The binder covered a largely helical surface on a PadR-family DNA-binding transcriptional regulator from Anaerosporobacter. Aromatic and aliphatic side chains from two distant stretches of the target chain met there, bordered by charged residues and polar loops. The binder was a 91-residue miniprotein. Nothing was tested at the bench: all structures and all changes in binding were computed.

Target sequence: MSLKHGLLGLLNYNSMTGYDLSKFFSDSLSFFWTATTSQVYRELTTMERDGWVTSEVEVQFSKPNKKIYSITKVGKQELQDWLTNPNIEQDNPSERNPMLMKVFFGAEVSKEIMMDYMAKTKEYYEGKLKELHQAKEIIAYNDVESSKDKILYWRLCESYGEYCCKAILEWIEEAVHSIKEES

Starting binder sequence: PKEEFLSAYEEVKEILKELKEGEEDEELLKKLYKAIHNLMKAFVKVKKEDPEMAKKFRKKLDEIMEMIREVIAVHPSYPPLGLFSFPLHLL

Co-folded model of the target and the binder:
């Protein structure tokens, strides 16, 4: 699935330890892809078995040895095949949306309950939008030679999150207005 | 470029220590962003001029990335500073 290709993409940039890969998902990619540390290591084991990556032990002074993963030619081809495959339906799966399900059955609760839910949902997305604006600023400070050609795509992912949050916040404002008028 | 890198490295360390021990400060965060940017630019210059020195300085970049992780752990409400770890690793 896509976790393997995310790991291949990171390793295509540079060889890394399993610790580094796990931290990149938790610290840097969590906006659009979640993975646990155990999922990352499990996938790396499979990818090494399949010949997509190799690993080497690096001996460290005064520290436990660390395992460094590197992408192979087979792994690079797999990444390239995946990136060039217009697999639109699989890339955009239908997902359940509990928030929309609650809204759909909103007539089963009081207007006050739905208004409170909308207010809390608004606070949630306002917080997300603030976080995205902070990410945008941080990404701007990453304009150096080694990352210059990658920044466009990092900003496109951040921008997608902004558009989504703004659209939801705009929808909430209209929903609140509609709920209030229905007396 | 060597002295430029070491100066930026010390500045980033001091700012991260202050952020870890204190409260969120927008001006201090902006100073951090600029200091990390300067650190990255200085490392690129060192790598071009003295690749063996750059290998030695890599350990210092690793220290900065770990300090960032420590700040994140103590202050999860701070901006997503982890986004710096990725470009620092690419150097």
């Amino acid at each position: 699935m896509s976790l393997k290709h995310g790991l291949l993409g990171l390793l295509n940039y540079n060889s890394m330890t399993g610790y580094d890969l796990s931290k990149f998902f938790s610290d840097s990619l969590s906006f659009f892809w979640t993975a646990t540390t155990s999922q990352v290591y499990r996938e790396l084991t499979t990818m090494e078995r399949d010949g997509w990556v190799t690993s080497e032990v690096e001996v460290q002074f005064s520290k436990p040895n660390k395992k460094i993963y590197s992408i192979t030619k087979v792994g690079k081809q797999e990444l390239q095949d995946w990136l060039t495959n217009p697999n639109i339906e699989q890339d955009n799966p239908s997902e359940r949306n509990p928030m929309l399900m609650k809204v759909f059955f909103g007539a089963e609760v009081s207007k006050e309950i739905m208004m409170d839910y909308m207010a809390k949902t608004k606070e949630y997305y306002e917080g997300k939008l603030k976080e995205l604006h902070q990410a945008k600023e941080i990404i701007a400070y990453n304009d150096v030679e080694s990352s210059k050609d990658k920044i466009l795509y990092w900003r496109l992912c951040e921008s997608y999150g902004e558009y989504c949050c703004k659209a939801i916040l705009e929808w909430i404002e209209e929903a609140v207005h509609s709920i209030k008028e229905e007396s | 470029p060597k002295e430029e890198f070491l100066s930026a490295y010390e500045e980033v360390k001091e700012i991260l220590k202050e952020l870890k021990e204190g409260e969120e400060d927008e001006e201090l965060l902006k100073k951090l962003y600029k200091a990390i940017h300067n650190l990255m630019k200085a490392f690129v210059k060192v790598k071009k001029e003295d690749p063996e020195m750059a290998k030695k300085f890599r350990k210092k970049l690793d220290e900065i990335m770990e300090m960032i992780r420590e700040v994140i752990a103590v202050h999860p409400s701070y901006p997503p500073l982890g986004l710096f770890s990725f470009p620092l690793h690419l150097l």

At the outset, the binder's second helix lay along target E137 to E145, its third touched target K23, and its fourth spanned the patch around target F24, I138 and W154. Each mutant was made from the best design so far and compared with it.

With L83F, the predicted interaction with the target suffered. Binder L83 had rested against target S28, F31 and A135, whereas the mutant could not be placed on the target with confidence. What the ring did there, and why it fared worse, therefore remained uncertain.

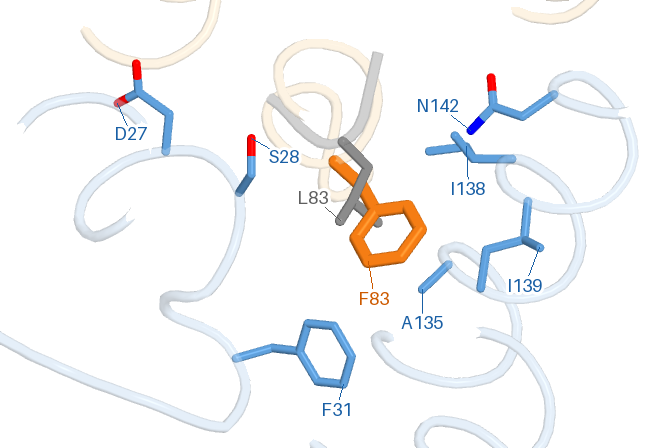
L83F with target S28, F31, A135 and I138; in the close-ups the old side chain is gray, the new one orange and the target's residues blue. Only one of the repeated predictions is pictured each time, with dashes for its possible hydrogen bonds; some don't hold up in repeat predictions, and the text doesn't count them.

The F86L mutant was predicted to bind more tightly and became the best design so far. Binder F86 had touched target L10, Y13, F24 and W154, and leucine kept these contacts except that with W154. A smaller, more flexible hydrophobic side chain may have fitted more easily among the aromatic rings, although the contacts alone did not explain the gain.

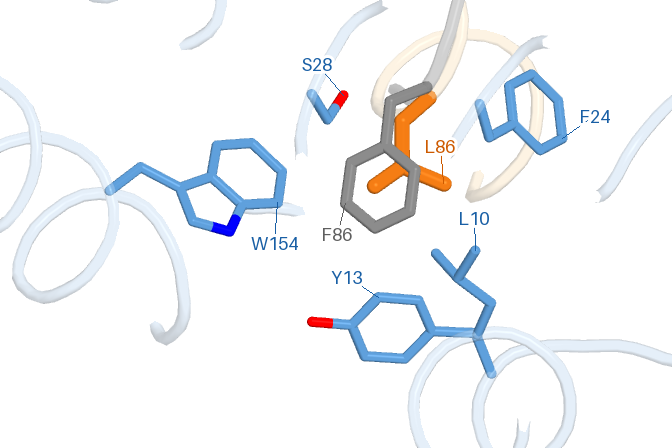
F86L with target L10, Y13, F24 and W154.

For M40Y+K48H+G82H+S85W, the computed verdict was an impaired binder. Binder H82 reached target K23 and F24, and W85 spread from F24 onto Y19, D20 and K23. However, H48 gave up the lysine's salt bridge to target E145, and Y40 kept V144 but lost N142. The added bulk did not appear to repay these losses, though no single edit could be blamed.

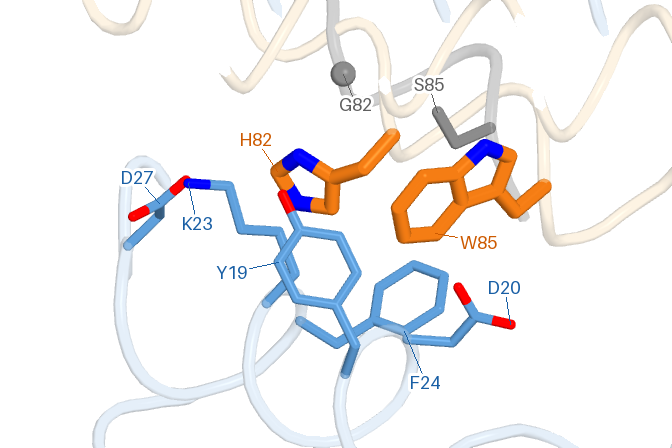
S85W and G82H with target Y19, D20, K23, F24 and D27.

When the binder was modified by P79R+P80G+L83Y+P87N, its predicted affinity rose, and all four edits were carried forward. Binder R79 traded the proline's contact with target Q134 for salt bridges to E131 and E158, while G80 shed most of the packing of P80. Binder Y83 lay against target S28, I139 and W154 and hydrogen-bonded to E158, which a phenylalanine side chain could not have done. N87 added hydrogen bonds to target N142, S146 and S147. The gain plausibly came from giving these polar groups suitable partners, but the individual contributions were not separated.

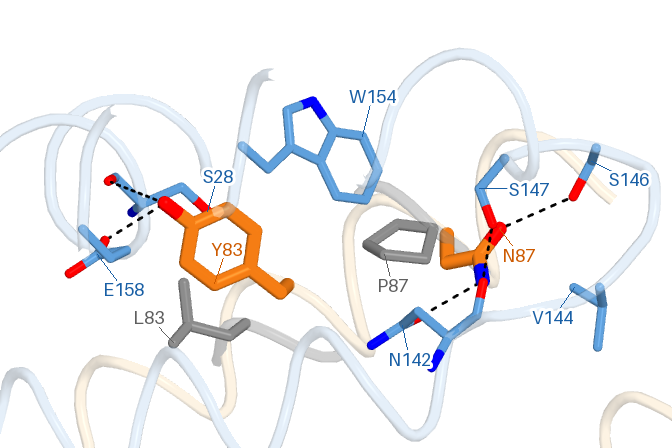
L83Y and P87N with target S28, N142, S146, S147, W154 and E158.

The modelled interaction was essentially unaffected by K34P+R69H+L90I+L91Q, and the mutant was not kept. Binder P34 touched target Y141 as the lysine had, I90 added contacts with N14 and W154, and Q91 hydrogen-bonded to S146. Meanwhile H69 lost the arginine's salt bridge to target D20, and binder Y83 lost its hydrogen bond to E158. Gains and losses may have cancelled.

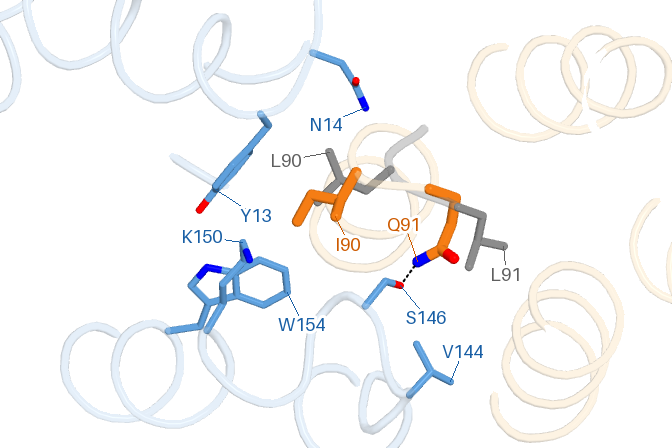
L90I and L91Q with target Y13, N14, S146, K150 and W154.

The Y33F mutant was expected to bind about as well as the best design so far, which stayed in place. Both rings packed against target E137, I138 and Y141, suggesting that the hydroxyl contributed little at this position.

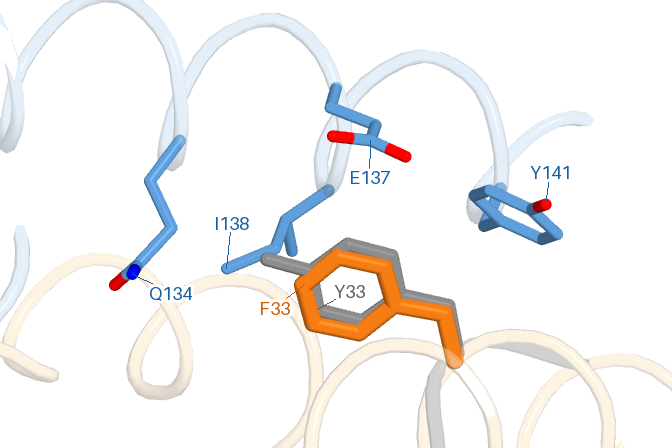
Y33F with target E137, I138 and Y141.

L29S+Y33E+R79E+L91M was judged a severely impaired binder in the prediction, and no reliable bound arrangement emerged. The edits removed the binder side chains that had packed on target Q134 (L29) and on E137, I138 and Y141 (Y33), while L91 had made little contact. In the earlier arrangement, E33 would have faced target E137, and E79 would have faced E131 and E158. Charge repulsion was thus a plausible but unconfirmed cause.

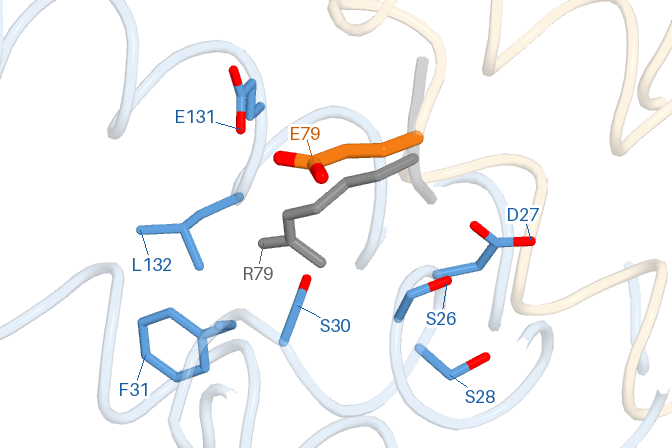
R79E, with the mutant laid onto the earlier design's pose, and target S30, F31, E131 and L132.

On introduction of E24D+L29F+R69M+L86A, the computed affinity fell. Binder position 24 had no lasting target contact with either residue. F29 lost the leucine's contact with target Q134, M69 kept K23 but lost the salt bridge to D20, and A86 no longer reached Y13. Any of these losses could have contributed.

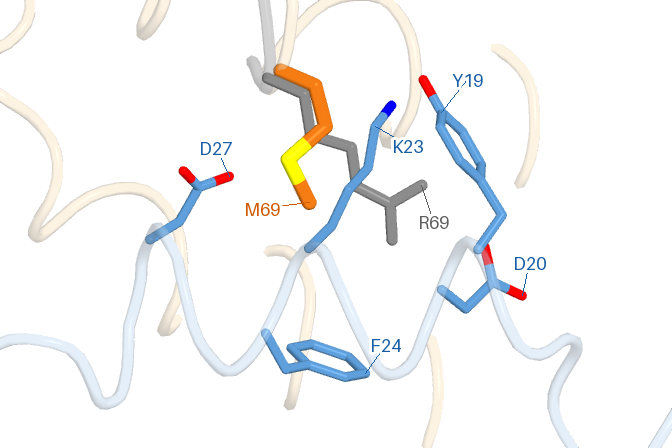
R69M with target Y19, D20, K23 and F24.

With L86A alone, the predicted interaction suffered greatly. Binder L86 had by then been touching target Y13, F24 and W154, but alanine reached only F24, and contacts of binder L29, R69 and I72 also disappeared. Together with F86L, this suggested that the aromatic pocket needed filling and that leucine was near the preferred size. The contacts did not make clear why the drop exceeded that of the preceding mutant, which also carried L86A.

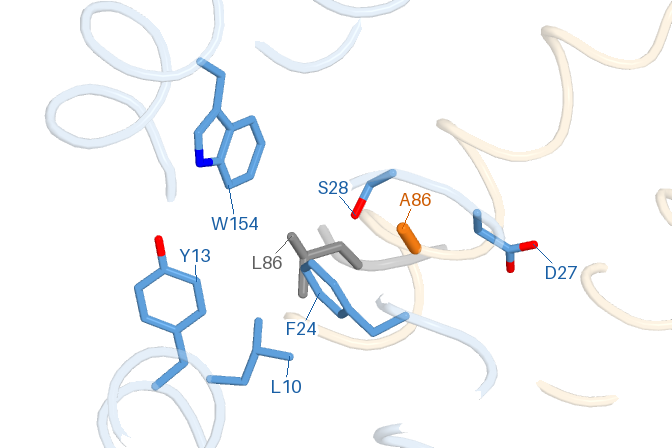
L86A with target L10, Y13, F24 and W154.

The E24A+K34R+K41R+G80V mutant was predicted to bind far less tightly. The first three edits changed little: binder A24 stayed off the target, R34 still touched Y141 and R41 only grazed V144. V80 packed against target E131, Q134, A135 and I138, where glycine had made scant contact, but binder L81 lost I138 and Y83 lost its hydrogen bond to E158. The branched valine may have displaced its neighbours, although it was not tested alone.

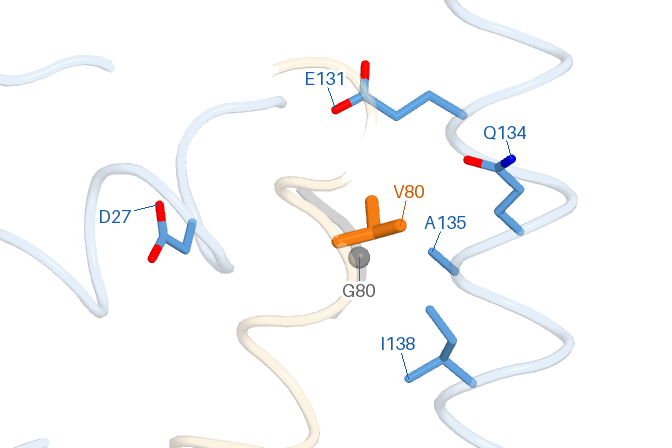
G80V with target E131, Q134, A135 and I138.

For I72E, the modelled verdict was a strongly impaired binder. Binder I72 had packed against target D27. The glutamate touched target K23 but brought its negative charge close to D27, and binder E66 lost its hydrogen bond to target Y19. Repulsion between the carboxylates probably outweighed the backbone hydrogen bonds that binder G80 and L81 newly made to D27.

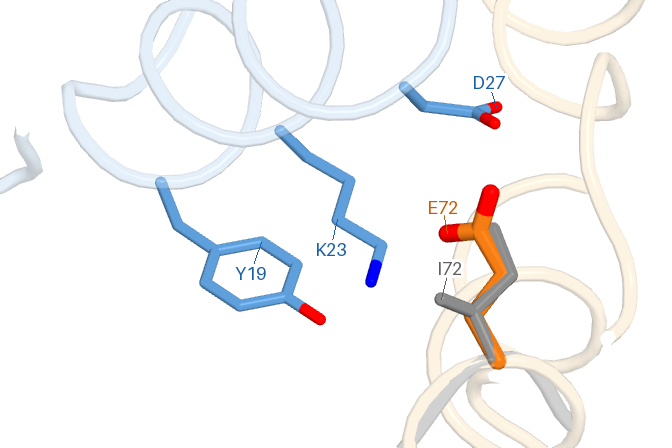
I72E, with the old binder laid onto the new pose, and target Y19, K23 and D27.

The binder was next altered by K30E+K48V+L86I+L90A, and its predicted affinity declined. Binder E30 and V48 gave up salt bridges to target E137 and E145, respectively. I86 kept the leucine's aromatic partners, while A90 exchanged target K150 for W154. Removing positive charge from beside an acidic surface was a likely cost, but the edits were not tested separately.

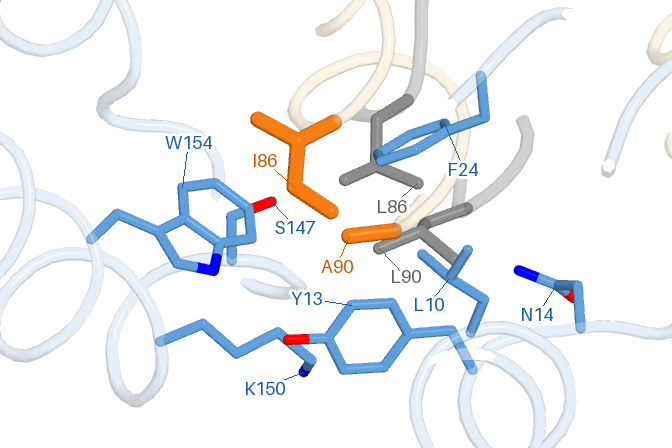
L86I and L90A with target Y13, F24, K150 and W154.

The computed interaction benefited from K34P+I36M+M40Q+L90I, and this mutant became the best design so far. Binder Q40 kept the methionine's contact with target V144 and, in place of packing on N142, hydrogen-bonded to the backbone of Y141. I90 added target W154 to Y13 and K150, P34 still touched Y141, and position 36 remained off the interface. K34P and L90I had appeared earlier in a neutral mutant, so the new hydrogen bond was an attractive explanation. The companion edits differed, however, and an indirect effect of M36 could not be excluded.

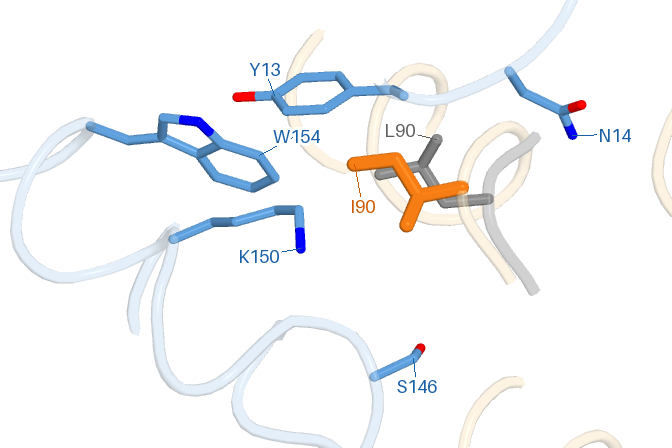
L90I with target Y13, K150 and W154.

R69Y+R79K+G80S+Y83K was expected to bind much less tightly than the best design so far. Although still positive, binder K79 did not reproduce the arginine's salt bridges to target E131 and E158. K83 lost the tyrosine's packing on target I139 and W154 and its hydrogen bond to E158. S80 made as little contact as glycine, and Y69 exchanged the salt bridge to target D20 for a hydrogen bond to D27.

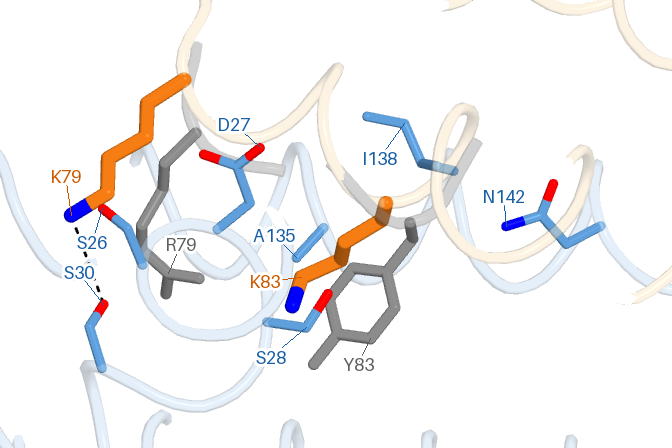
Y83K and R79K with target D27, S28, A135, I138 and N142.

R69Y by itself gave an equivalent binder in the model and was not retained. The tyrosine replaced the salt bridge to target D20 with a hydrogen bond, kept K23 and added packing on Y19. The charge at binder position 69 therefore seemed replaceable, which pointed to the edits at 79, 80 and 83 as the likelier source of the preceding loss.

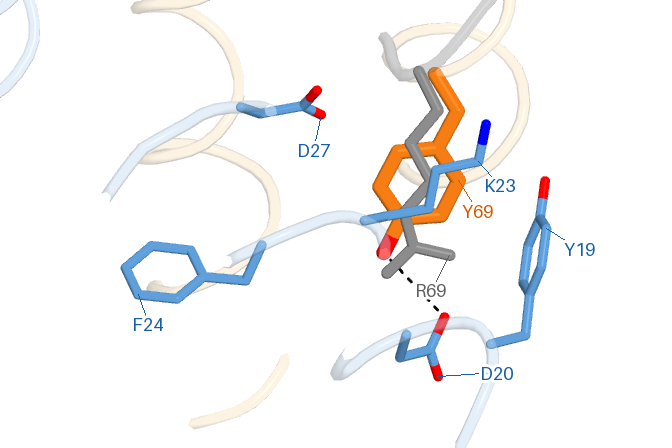
R69Y with target Y19, D20 and K23.

With L29R, the predicted affinity fell. Leucine and arginine both packed against target Q134, and the arginine gained no salt bridge. The contacts offered no clear reason for the decline.

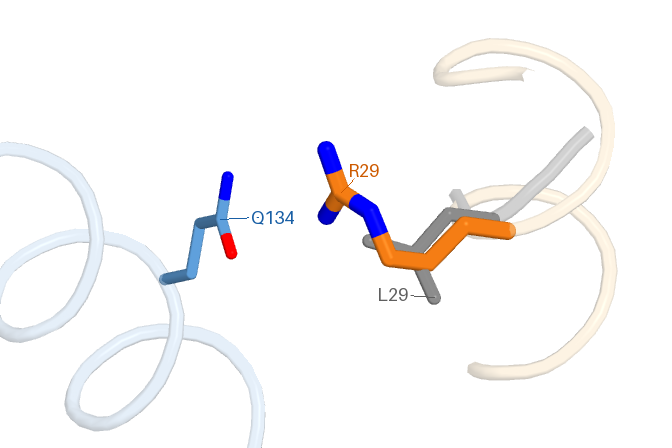
L29R with target Q134.

The best design overall combined F86L, P79R+P80G+L83Y+P87N and K34P+I36M+M40Q+L90I. It was predicted to bind far better than the starting design, with a confidently modelled interface.

Final binder sequence: PKEEFLSAYEEVKEILKELKEGEEDEELLKKLYPAMHNLQKAFVKVKKEDPEMAKKFRKKLDEIMEMIREVIAVHPSYRGLGYFSLNLHIL

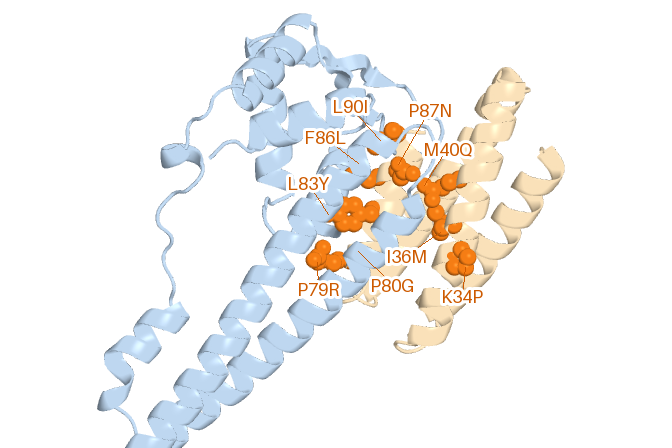
The whole final complex, with the target pale blue, the binder pale orange and the side chains that differ from the start as orange spheres.

Taken together, the predictions favored a binder whose fourth helix combined hydrophobic filling with matched polar groups. The clearest preference was at binder position 86, among target Y13, F24 and W154, where leucine surpassed phenylalanine and alanine was very costly. Binder F84 on target I138 and Y141, and I90 on Y13, K150 and W154, extended this packing. Favored as a group were R79 facing target E131 and E158, glycine at 80, Y83 reaching W154 and E158, and N87 bonding to N142 and S147.

Around this core, the favored design held an aromatic ring at binder position 33 against target I138 and Y141, with tyrosine and phenylalanine equivalent. It also had H37 and Q40 bonded to the target Y141 backbone, K48 beside target E145 and I72 on target D27, while position 69 accepted arginine or tyrosine. The predictions argued against glutamate at 72, arginine at 29 and, at least in the starting design, phenylalanine at 83. Less firmly, because these came with other edits, they disfavored acidic residues at 30, 33 or 79, valine at 80, lysine at 79 or 83, and loss of the lysine at 48.